Designing a nanobody against a PqqD family protein

A methionine on one of the target's helices lies near the middle of the site, with a tyrosine from a neighbouring strand on one side and polar, partly acidic helix surface on the other. The target is a PqqD family protein from unclassified Theionarchaea, possibly a single domain of it, and the binder is a nanobody of 123 residues. Every structure and binding effect described here comes from computation, not from experiment.

Target sequence: MNVSDTDVFKALTELIVMSEEEDGIYLYNFNTGREYTTNNTGKEILELCGDKTVREIAEIMAERHEGDFDFVLQDVKNFFEMVLEAGFVEKGDTE

Starting nanobody: QVQLVESGGGLVQAGGSLRLSCTASGRTFSIKSMAWFRQAPGKERDRVSAIEWVYEFKWYHDSVKGRFTISRDNAKNTVYLQMNSLKPEDTAVYYCAASRNPNPPPPEGYDYWGQGTQVTVSS

This is the structural model for those sequences.
Amino acid sequence: MNVSDTDVFKALTELIVMSEEEDGIYLYNFNTGREYTTNNTGKEILELCGDKTVREIAEIMAERHEGDFDFVLQDVKNFFEMVLEAGFVEKGDTE
Amino acid sequence: QVQLVESGGGLVQAGGSLRLSCTASGRTFSIKSMAWFRQAPGKERDRVSAIEWVYEFKWYHDSVKGRFTISRDNAKNTVYLQMNSLKPEDTAVYYCAASRNPNPPPPEGYDYWGQGTQVTVSS
């Protein structure tokens, strides 16, 4: 697993299209041609990334959605594994 | 234990539409993704579309992009495949599959399989 609690991820905004949809967001990477859609929960995570760690995002998401933190943390890690592999985000500096 | 039941297959003329359904029952809490596969005569079983359970990431094989749409109904543990603009090349047995992995390698990463439903597109 390539995602840790302390990782900070940034959207690759110059390489991707992010287009808001009624029930989520569409993602397309110009370099790889990969495309995904995700729901509003995935959109929330993308909006929170950039300056927050995975753990901080999971804390916010668990509170917002009244979820168990450990389950939410694993789900957020799975989210970042998918979008990292697909080329929609990159790891930022971890200082 | 998870059981998957497909429905909605049949015979349709080229240009027509069909909607496949797959309902999951049993220990469905463990499901993290579902997918549709198809297998035409003399071909290997290929993944057509997939949906991740939590964030609903959706994937489509290039041969079906723009024509097929995967969706789910959380209340019914049901995944749908809307197939529009059908071509004779879409003729296959379509299988529903489910995985405890949100991004499983196809086909080996899929833990549960339905019995398949035949889709036949006549020219």

Numbering runs sequentially along each chain and follows no antibody scheme. At the start, the nanobody's CDR2 lies along the target's strand and adjoining loop, making backbone hydrogen bonds to T37, T38 and N39. The binder's Y55 and F57 reach onto the helices, and its E52 touches the methionine, M82. From CDR3, P102 rests on target N78, while N103 touches M82 and hydrogen-bonds to E85. Framework K65 forms a salt bridge with target E35.

Mutations always refer to the binder. Each mutant is compared with the parent, the best design up to that point.

1. What happens when V54S in CDR2 is combined with P102N and N103Y in CDR3? Prediction: the mutant scores below the parent. It has no reliable pose, so only the old contacts can be read: V54 against target D75, P102 against N78, and N103 against M82 and E85. All three positions face the same helix and may help to seat it, but their effects cannot be separated. The starting design remains the parent.

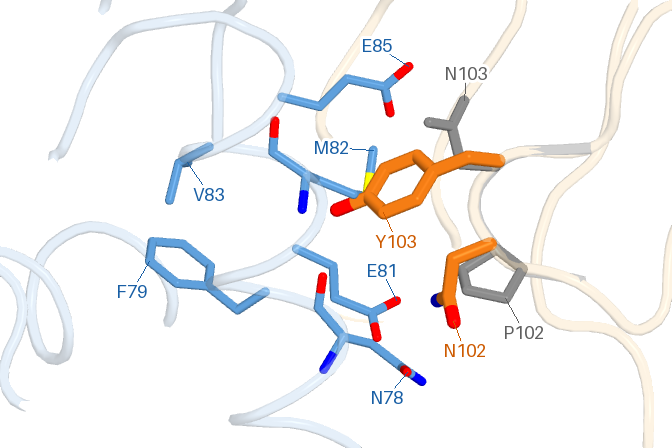
N103Y and P102N, laid onto the parent's pose near target N78, M82 and E85, with old side chains gray, new ones orange and target residues blue. Only one of the repeated predictions is pictured each time, with dashes for its possible hydrogen bonds; a bond that most other predictions lack is treated as absent in the text.

2. How does CDR2 respond to F57V together with K58I? Prediction: the effect is positive. V57 keeps the phenylalanine's contacts with target Y36, F79 and M82, giving up T38 and V83. I58 retains the backbone hydrogen bond to T37, although binder Y55 loses its bonds to the backbone of D75 and V76. Valine and isoleucine are both beta-branched and favor extended chains, so they may steady this segment against the target's strand. The pair is carried forward.

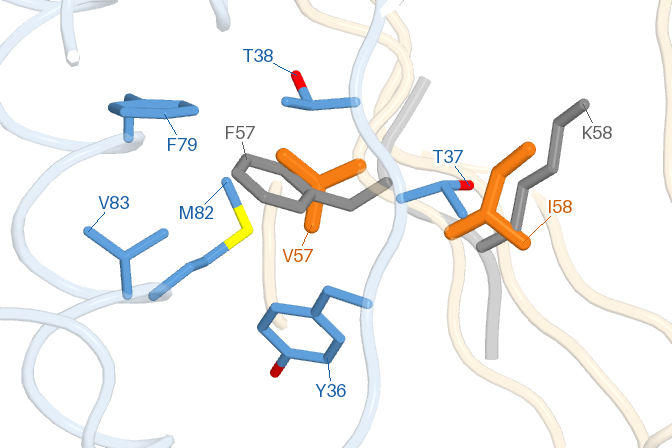
F57V and K58I beside target Y36, T37, F79 and M82.

3. What follows from Y55F in CDR2, with R100L and P105F in CDR3? Prediction: this mutant scores above the parent. F55 still packs against target T41, I45, D75 and F79, though no longer G42, and keeps its backbone bonds to T38 and N39. The hydroxyl may be dispensable, since the tyrosine's bonds to the helix were already gone. Position 100 has no lasting contact before or after, whereas F105 reaches target R34, which the proline did not. Binder P104 gains Y36 and M82, N103 loses M82, and D62 comes near the like-charged target E35. Broader CDR3 packing is a plausible benefit, and all three mutations are kept.

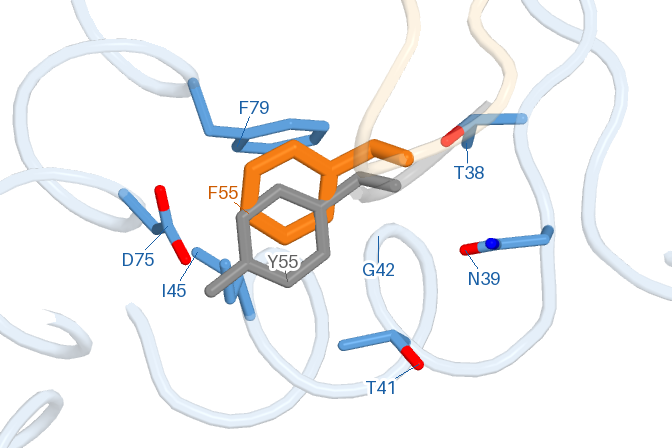
Y55F among target T38, N39, T41, I45, D75 and F79.

4. Does V54L, which adds one carbon in CDR2, make a difference? Prediction: the effect is about neutral. Leucine, like valine, touches target D75 and bonds to N39 through its backbone. Elsewhere, binder V57 loses F79 and F105 loses R34. The extra carbon finds no new partner, and the parent keeps V54.

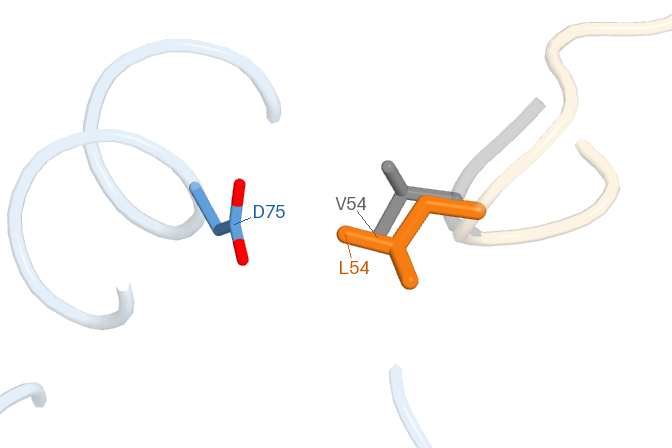
V54L next to target D75.

5. What does removing a hydroxyl from CDR1, through S33A, do? Prediction: it is expected to strengthen binding. Neither serine nor alanine is in steady contact with the target, but binder N103 regains its packing against M82. Alanine might help position the neighbouring loops, though the contacts do not establish how. A33 joins the parent.

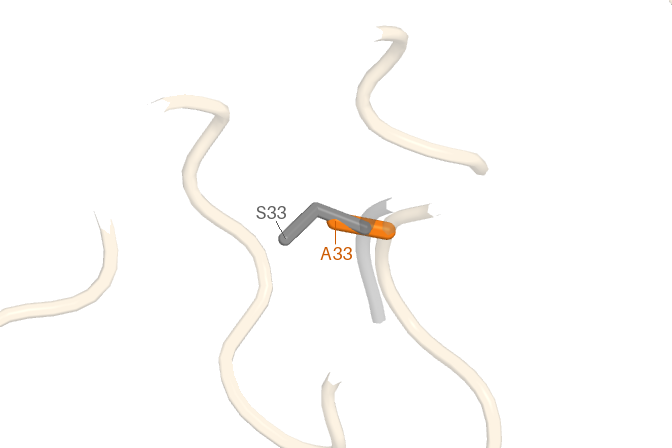
S33A, with no target residue close enough to be drawn.

6. Suppose CDR2 takes E52I, E56L and I58L: how does it fare? Prediction: it scores far below the parent. No trustworthy pose emerges. In the parent, E52 touches target M82, E56 lies against N39, and I58 pairs with the backbone of T37. Replacing both glutamates with hydrophobic residues may disturb the loop's shape or its polar surroundings, and leucine lacks isoleucine's beta branch. Any of these could be responsible, and none is retained.

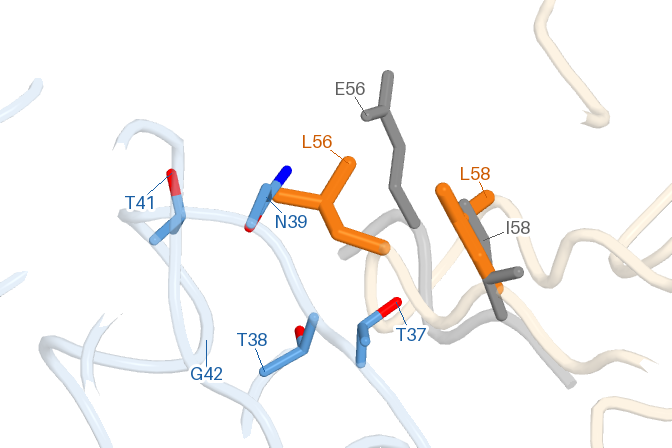
E56L and I58L, laid onto the parent's pose near target T37, T38 and N39.

7. What about two polar replacements facing the helix, V54Y and P102N? Prediction: the effect is strongly negative. Y54 keeps valine's contacts and adds a hydrogen bond to target D75, and N102 touches N78 as proline did. Binder N103, however, loses M82. The new hydrogen bond evidently does not pay for whatever the bulkier ring or the missing proline costs. The parent stands.

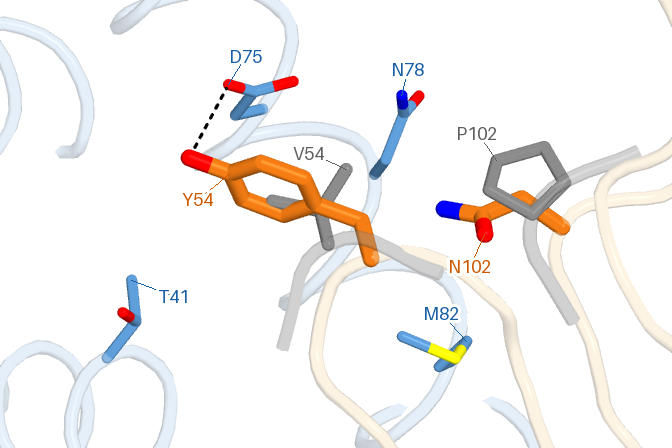
V54Y and P102N near target T41, D75, N78 and M82.

8. Where does P102R, a positive charge in CDR3, lead on its own? Prediction: it is expected to weaken binding greatly. Arginine keeps the contact with target N78 and forms a salt bridge with D75. Binder K65 also gains a bond to the backbone of target G33, and D62 moves away from E35. Against these apparent gains, binder N103 loses M82 and P104 loses Y36. Proline restricts the backbone, and its role in shaping CDR3 may be worth more than a salt bridge. P102 stays.

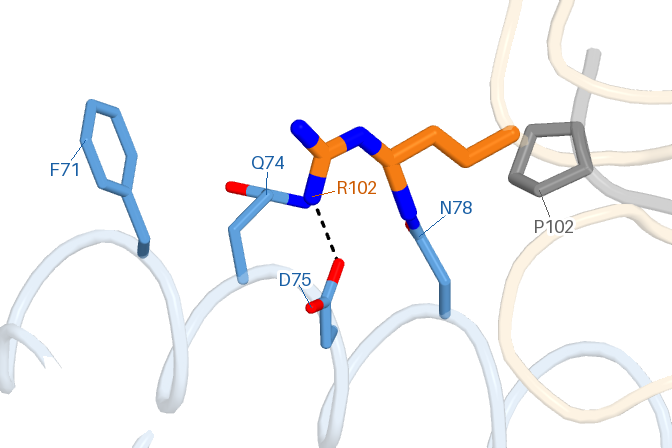
P102R near target F71, Q74, D75 and N78.

9. How do N103H and F105Y behave together in CDR3? Prediction: the mutant falls far below the parent. Its pose is too uncertain to interpret. The parent has N103 against target M82, and F105 against R34 and now Y36 as well. Histidine is bulkier than asparagine, and tyrosine adds a hydroxyl that needs water or a partner. Either might upset the loop's fit, and both are dropped.

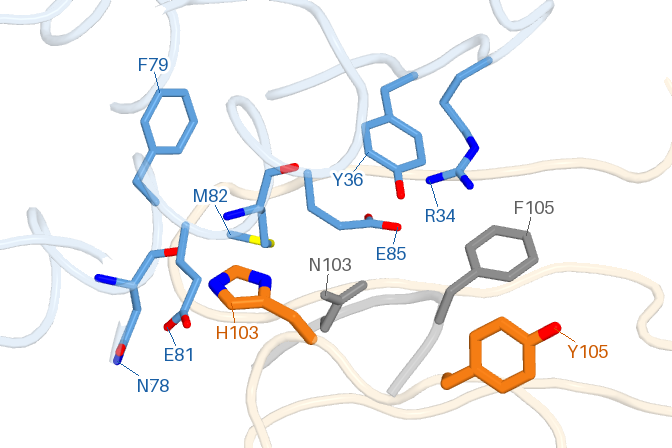
N103H and F105Y, laid onto the parent's pose near target R34, Y36, M82 and E85.

10. What if N103I alone puts a hydrophobic side chain beside target M82? Prediction: the effect is negative, and large. Isoleucine might seem a natural neighbour for methionine, yet the model cannot place this mutant with confidence. Asparagine touches M82 while offering an amide to the acidic E85 nearby. Isoleucine has no such group, and its branching may strain this proline-rich loop. The parent keeps N103.

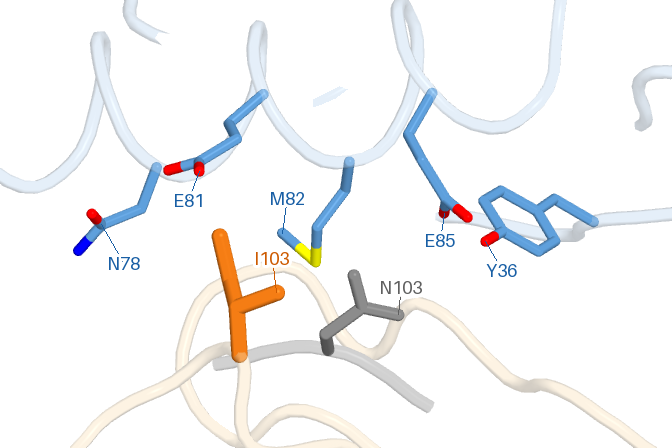
N103I near target Y36, N78, E81, M82 and E85.

11. What comes of the adjacent CDR2 mutations W53L and V54T? Prediction: they are expected to strengthen binding. Position 53 has no steady target contact with either side chain. T54 still touches target D75, but valine's backbone bond to N39 is gone. Threonine keeps valine's shape while being more polar, which could suit an aspartate neighbour, although no hydrogen bond between them appears. The contacts do not explain the gain or say which mutation supplies it. Both enter the parent.

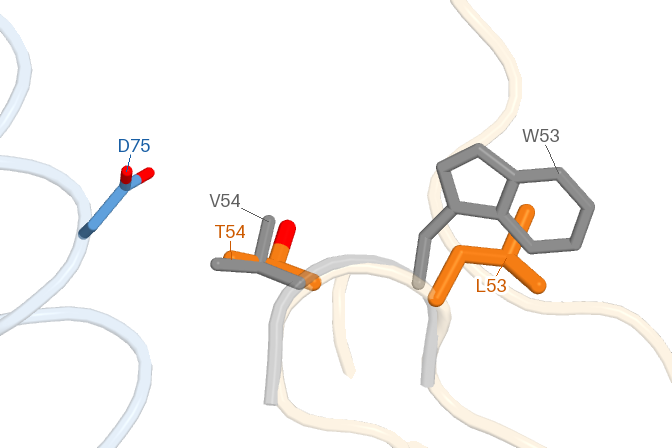
W53L and V54T, with target D75.

12. What is the result of P102M, a flexible, uncharged side chain in CDR3? Prediction: the mutant scores well below the parent. Methionine touches target N78 just as proline does, so the contacts offer no explanation. Since arginine also fares badly here, as do both mutants containing asparagine, the likeliest common cause is the loss of proline's backbone constraint. P102 is retained.

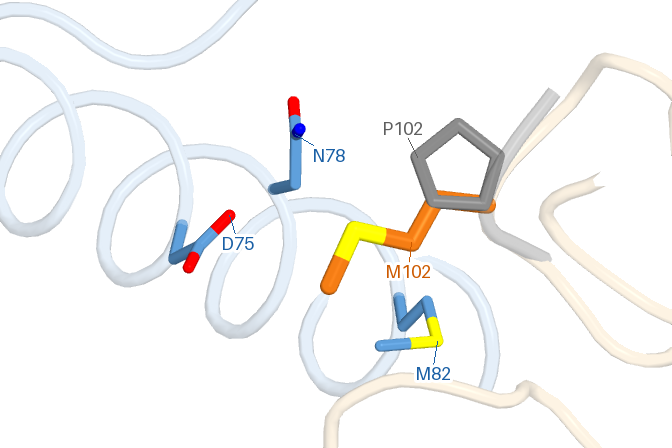
P102M near target D75, N78 and M82.

13. How does the binder take T54P with V57I? Prediction: binding is expected to weaken sharply. There is no dependable pose to compare with the parent, where T54 touches target D75 and V57 meets Y36, F79 and M82. Proline removes a backbone NH and may bend CDR2 just before F55, while isoleucine adds bulk between strand and helix. Their shares are unknown, and neither is kept.

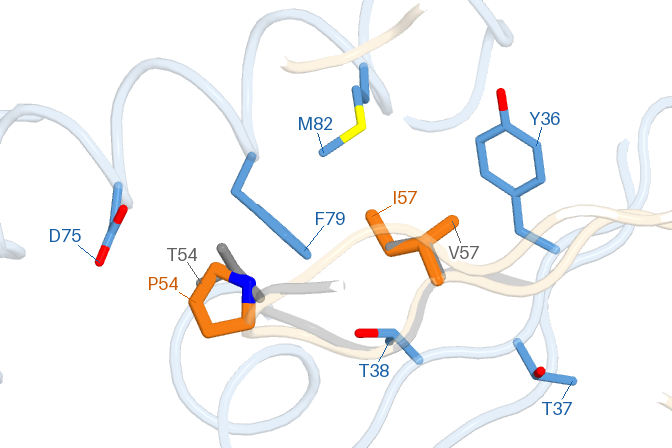
T54P and V57I near target Y36, D75, F79 and M82.

14. What happens if V57F and I58K restore starting residues while F105E adds an acid to CDR3? Prediction: the effect is heavily negative. F57 regains target T38 and V83 but loses F79, K58 keeps the backbone bond to T37, and binder T54 gains one to N39. E105 gives up the packing on R34 and Y36 and sits near the like-charged target E85. Binder P104 also loses Y36, while D62 moves clear of E35. Repulsion and lost packing are plausible causes, but the reversions undo an earlier gain too. The parent is unchanged.

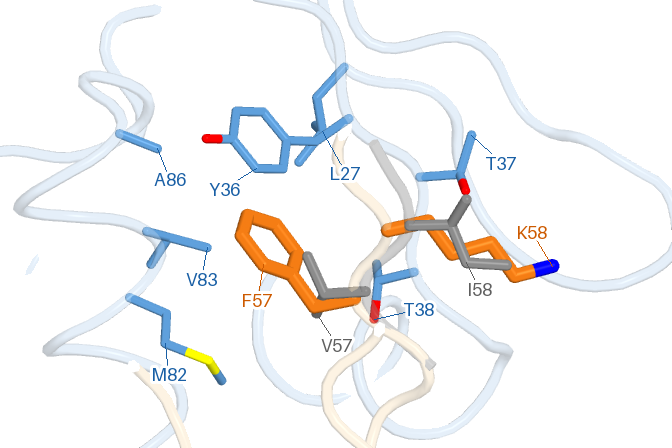
V57F and I58K near target Y36, T37, T38, M82 and V83.

15. And F29S and A33S in CDR1, combined with I58K in CDR2? Prediction: this mutant scores far below the parent. Positions 29 and 33 have no steady target contact in either design, and K58 still pairs with the backbone of T37. Yet binder N103 loses M82, mirroring its gain with S33A, and F105 loses Y36. The damage may travel through the nanobody's own structure, where F29 probably supports CDR1. All three are discarded.

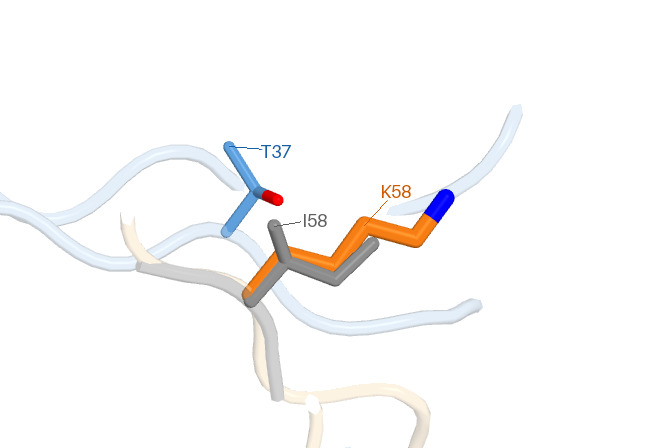
I58K beside target T37.

16. What does N103R do next to the glutamates of the target's helix? Prediction: it is expected to weaken binding considerably. Arginine packs against target E81 and forms a salt bridge with it, abandoning asparagine's contact with M82 and hydrogen bond to E85. Binder F105 also loses Y36. The long side chain seems to reach its partner at the expense of the loop's close fit, and N103 stays.

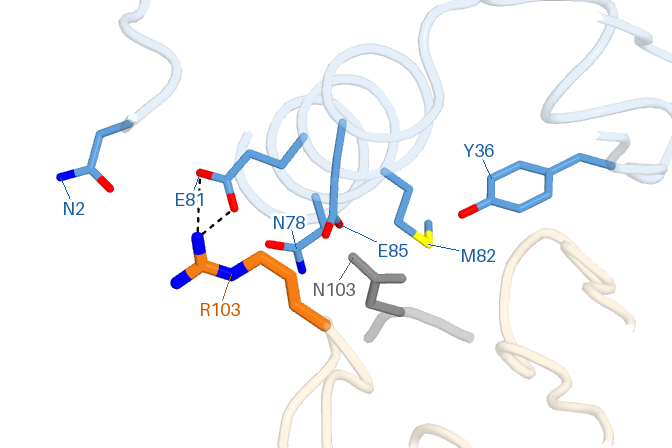
N103R near target Y36, N78, E81, M82 and E85.

The best design overall is mutant 11, which carries S33A, W53L, V54T, Y55F, F57V, K58I, R100L and P105F. It scores far above the start, and its interface is modelled with confidence, though whether it really binds is untested.

Final nanobody: QVQLVESGGGLVQAGGSLRLSCTASGRTFSIKAMAWFRQAPGKERDRVSAIELTFEVIWYHDSVKGRFTISRDNAKNTVYLQMNSLKPEDTAVYYCAASLNPNPFPPEGYDYWGQGTQVTVSS

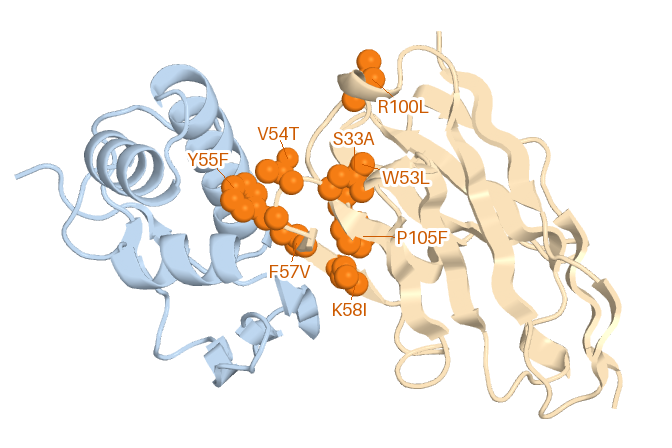
The final complex, with the target pale blue, the binder pale orange and side chains that differ from the start as orange spheres.

What does this target want from a binder? The predictions favor a CDR2 that pairs its backbone with target T37, T38 and N39, places an aromatic F55 against T41, I45, D75 and F79, and fits a compact V57 against Y36, F79 and M82. Beta-branched residues appear to suit positions 54, 57 and 58, though the evidence comes mostly from combined mutations. Binder E52, E56 and W59, and the salt bridge from K65 to target E35, persist from the start.

In CDR3, the predictions favor proline at 102 against target N78, the small polar N103 against M82 and E85, and P104 and F105 covering Y36, with the phenylalanine also reaching R34. Alanine at binder position 33 helps without a steady contact of its own. They argue against replacing P102 or N103, even to gain a salt bridge, and, less conclusively, against an acid at 105, proline or tyrosine at 54, and exchanging both CDR2 glutamates for hydrophobic residues.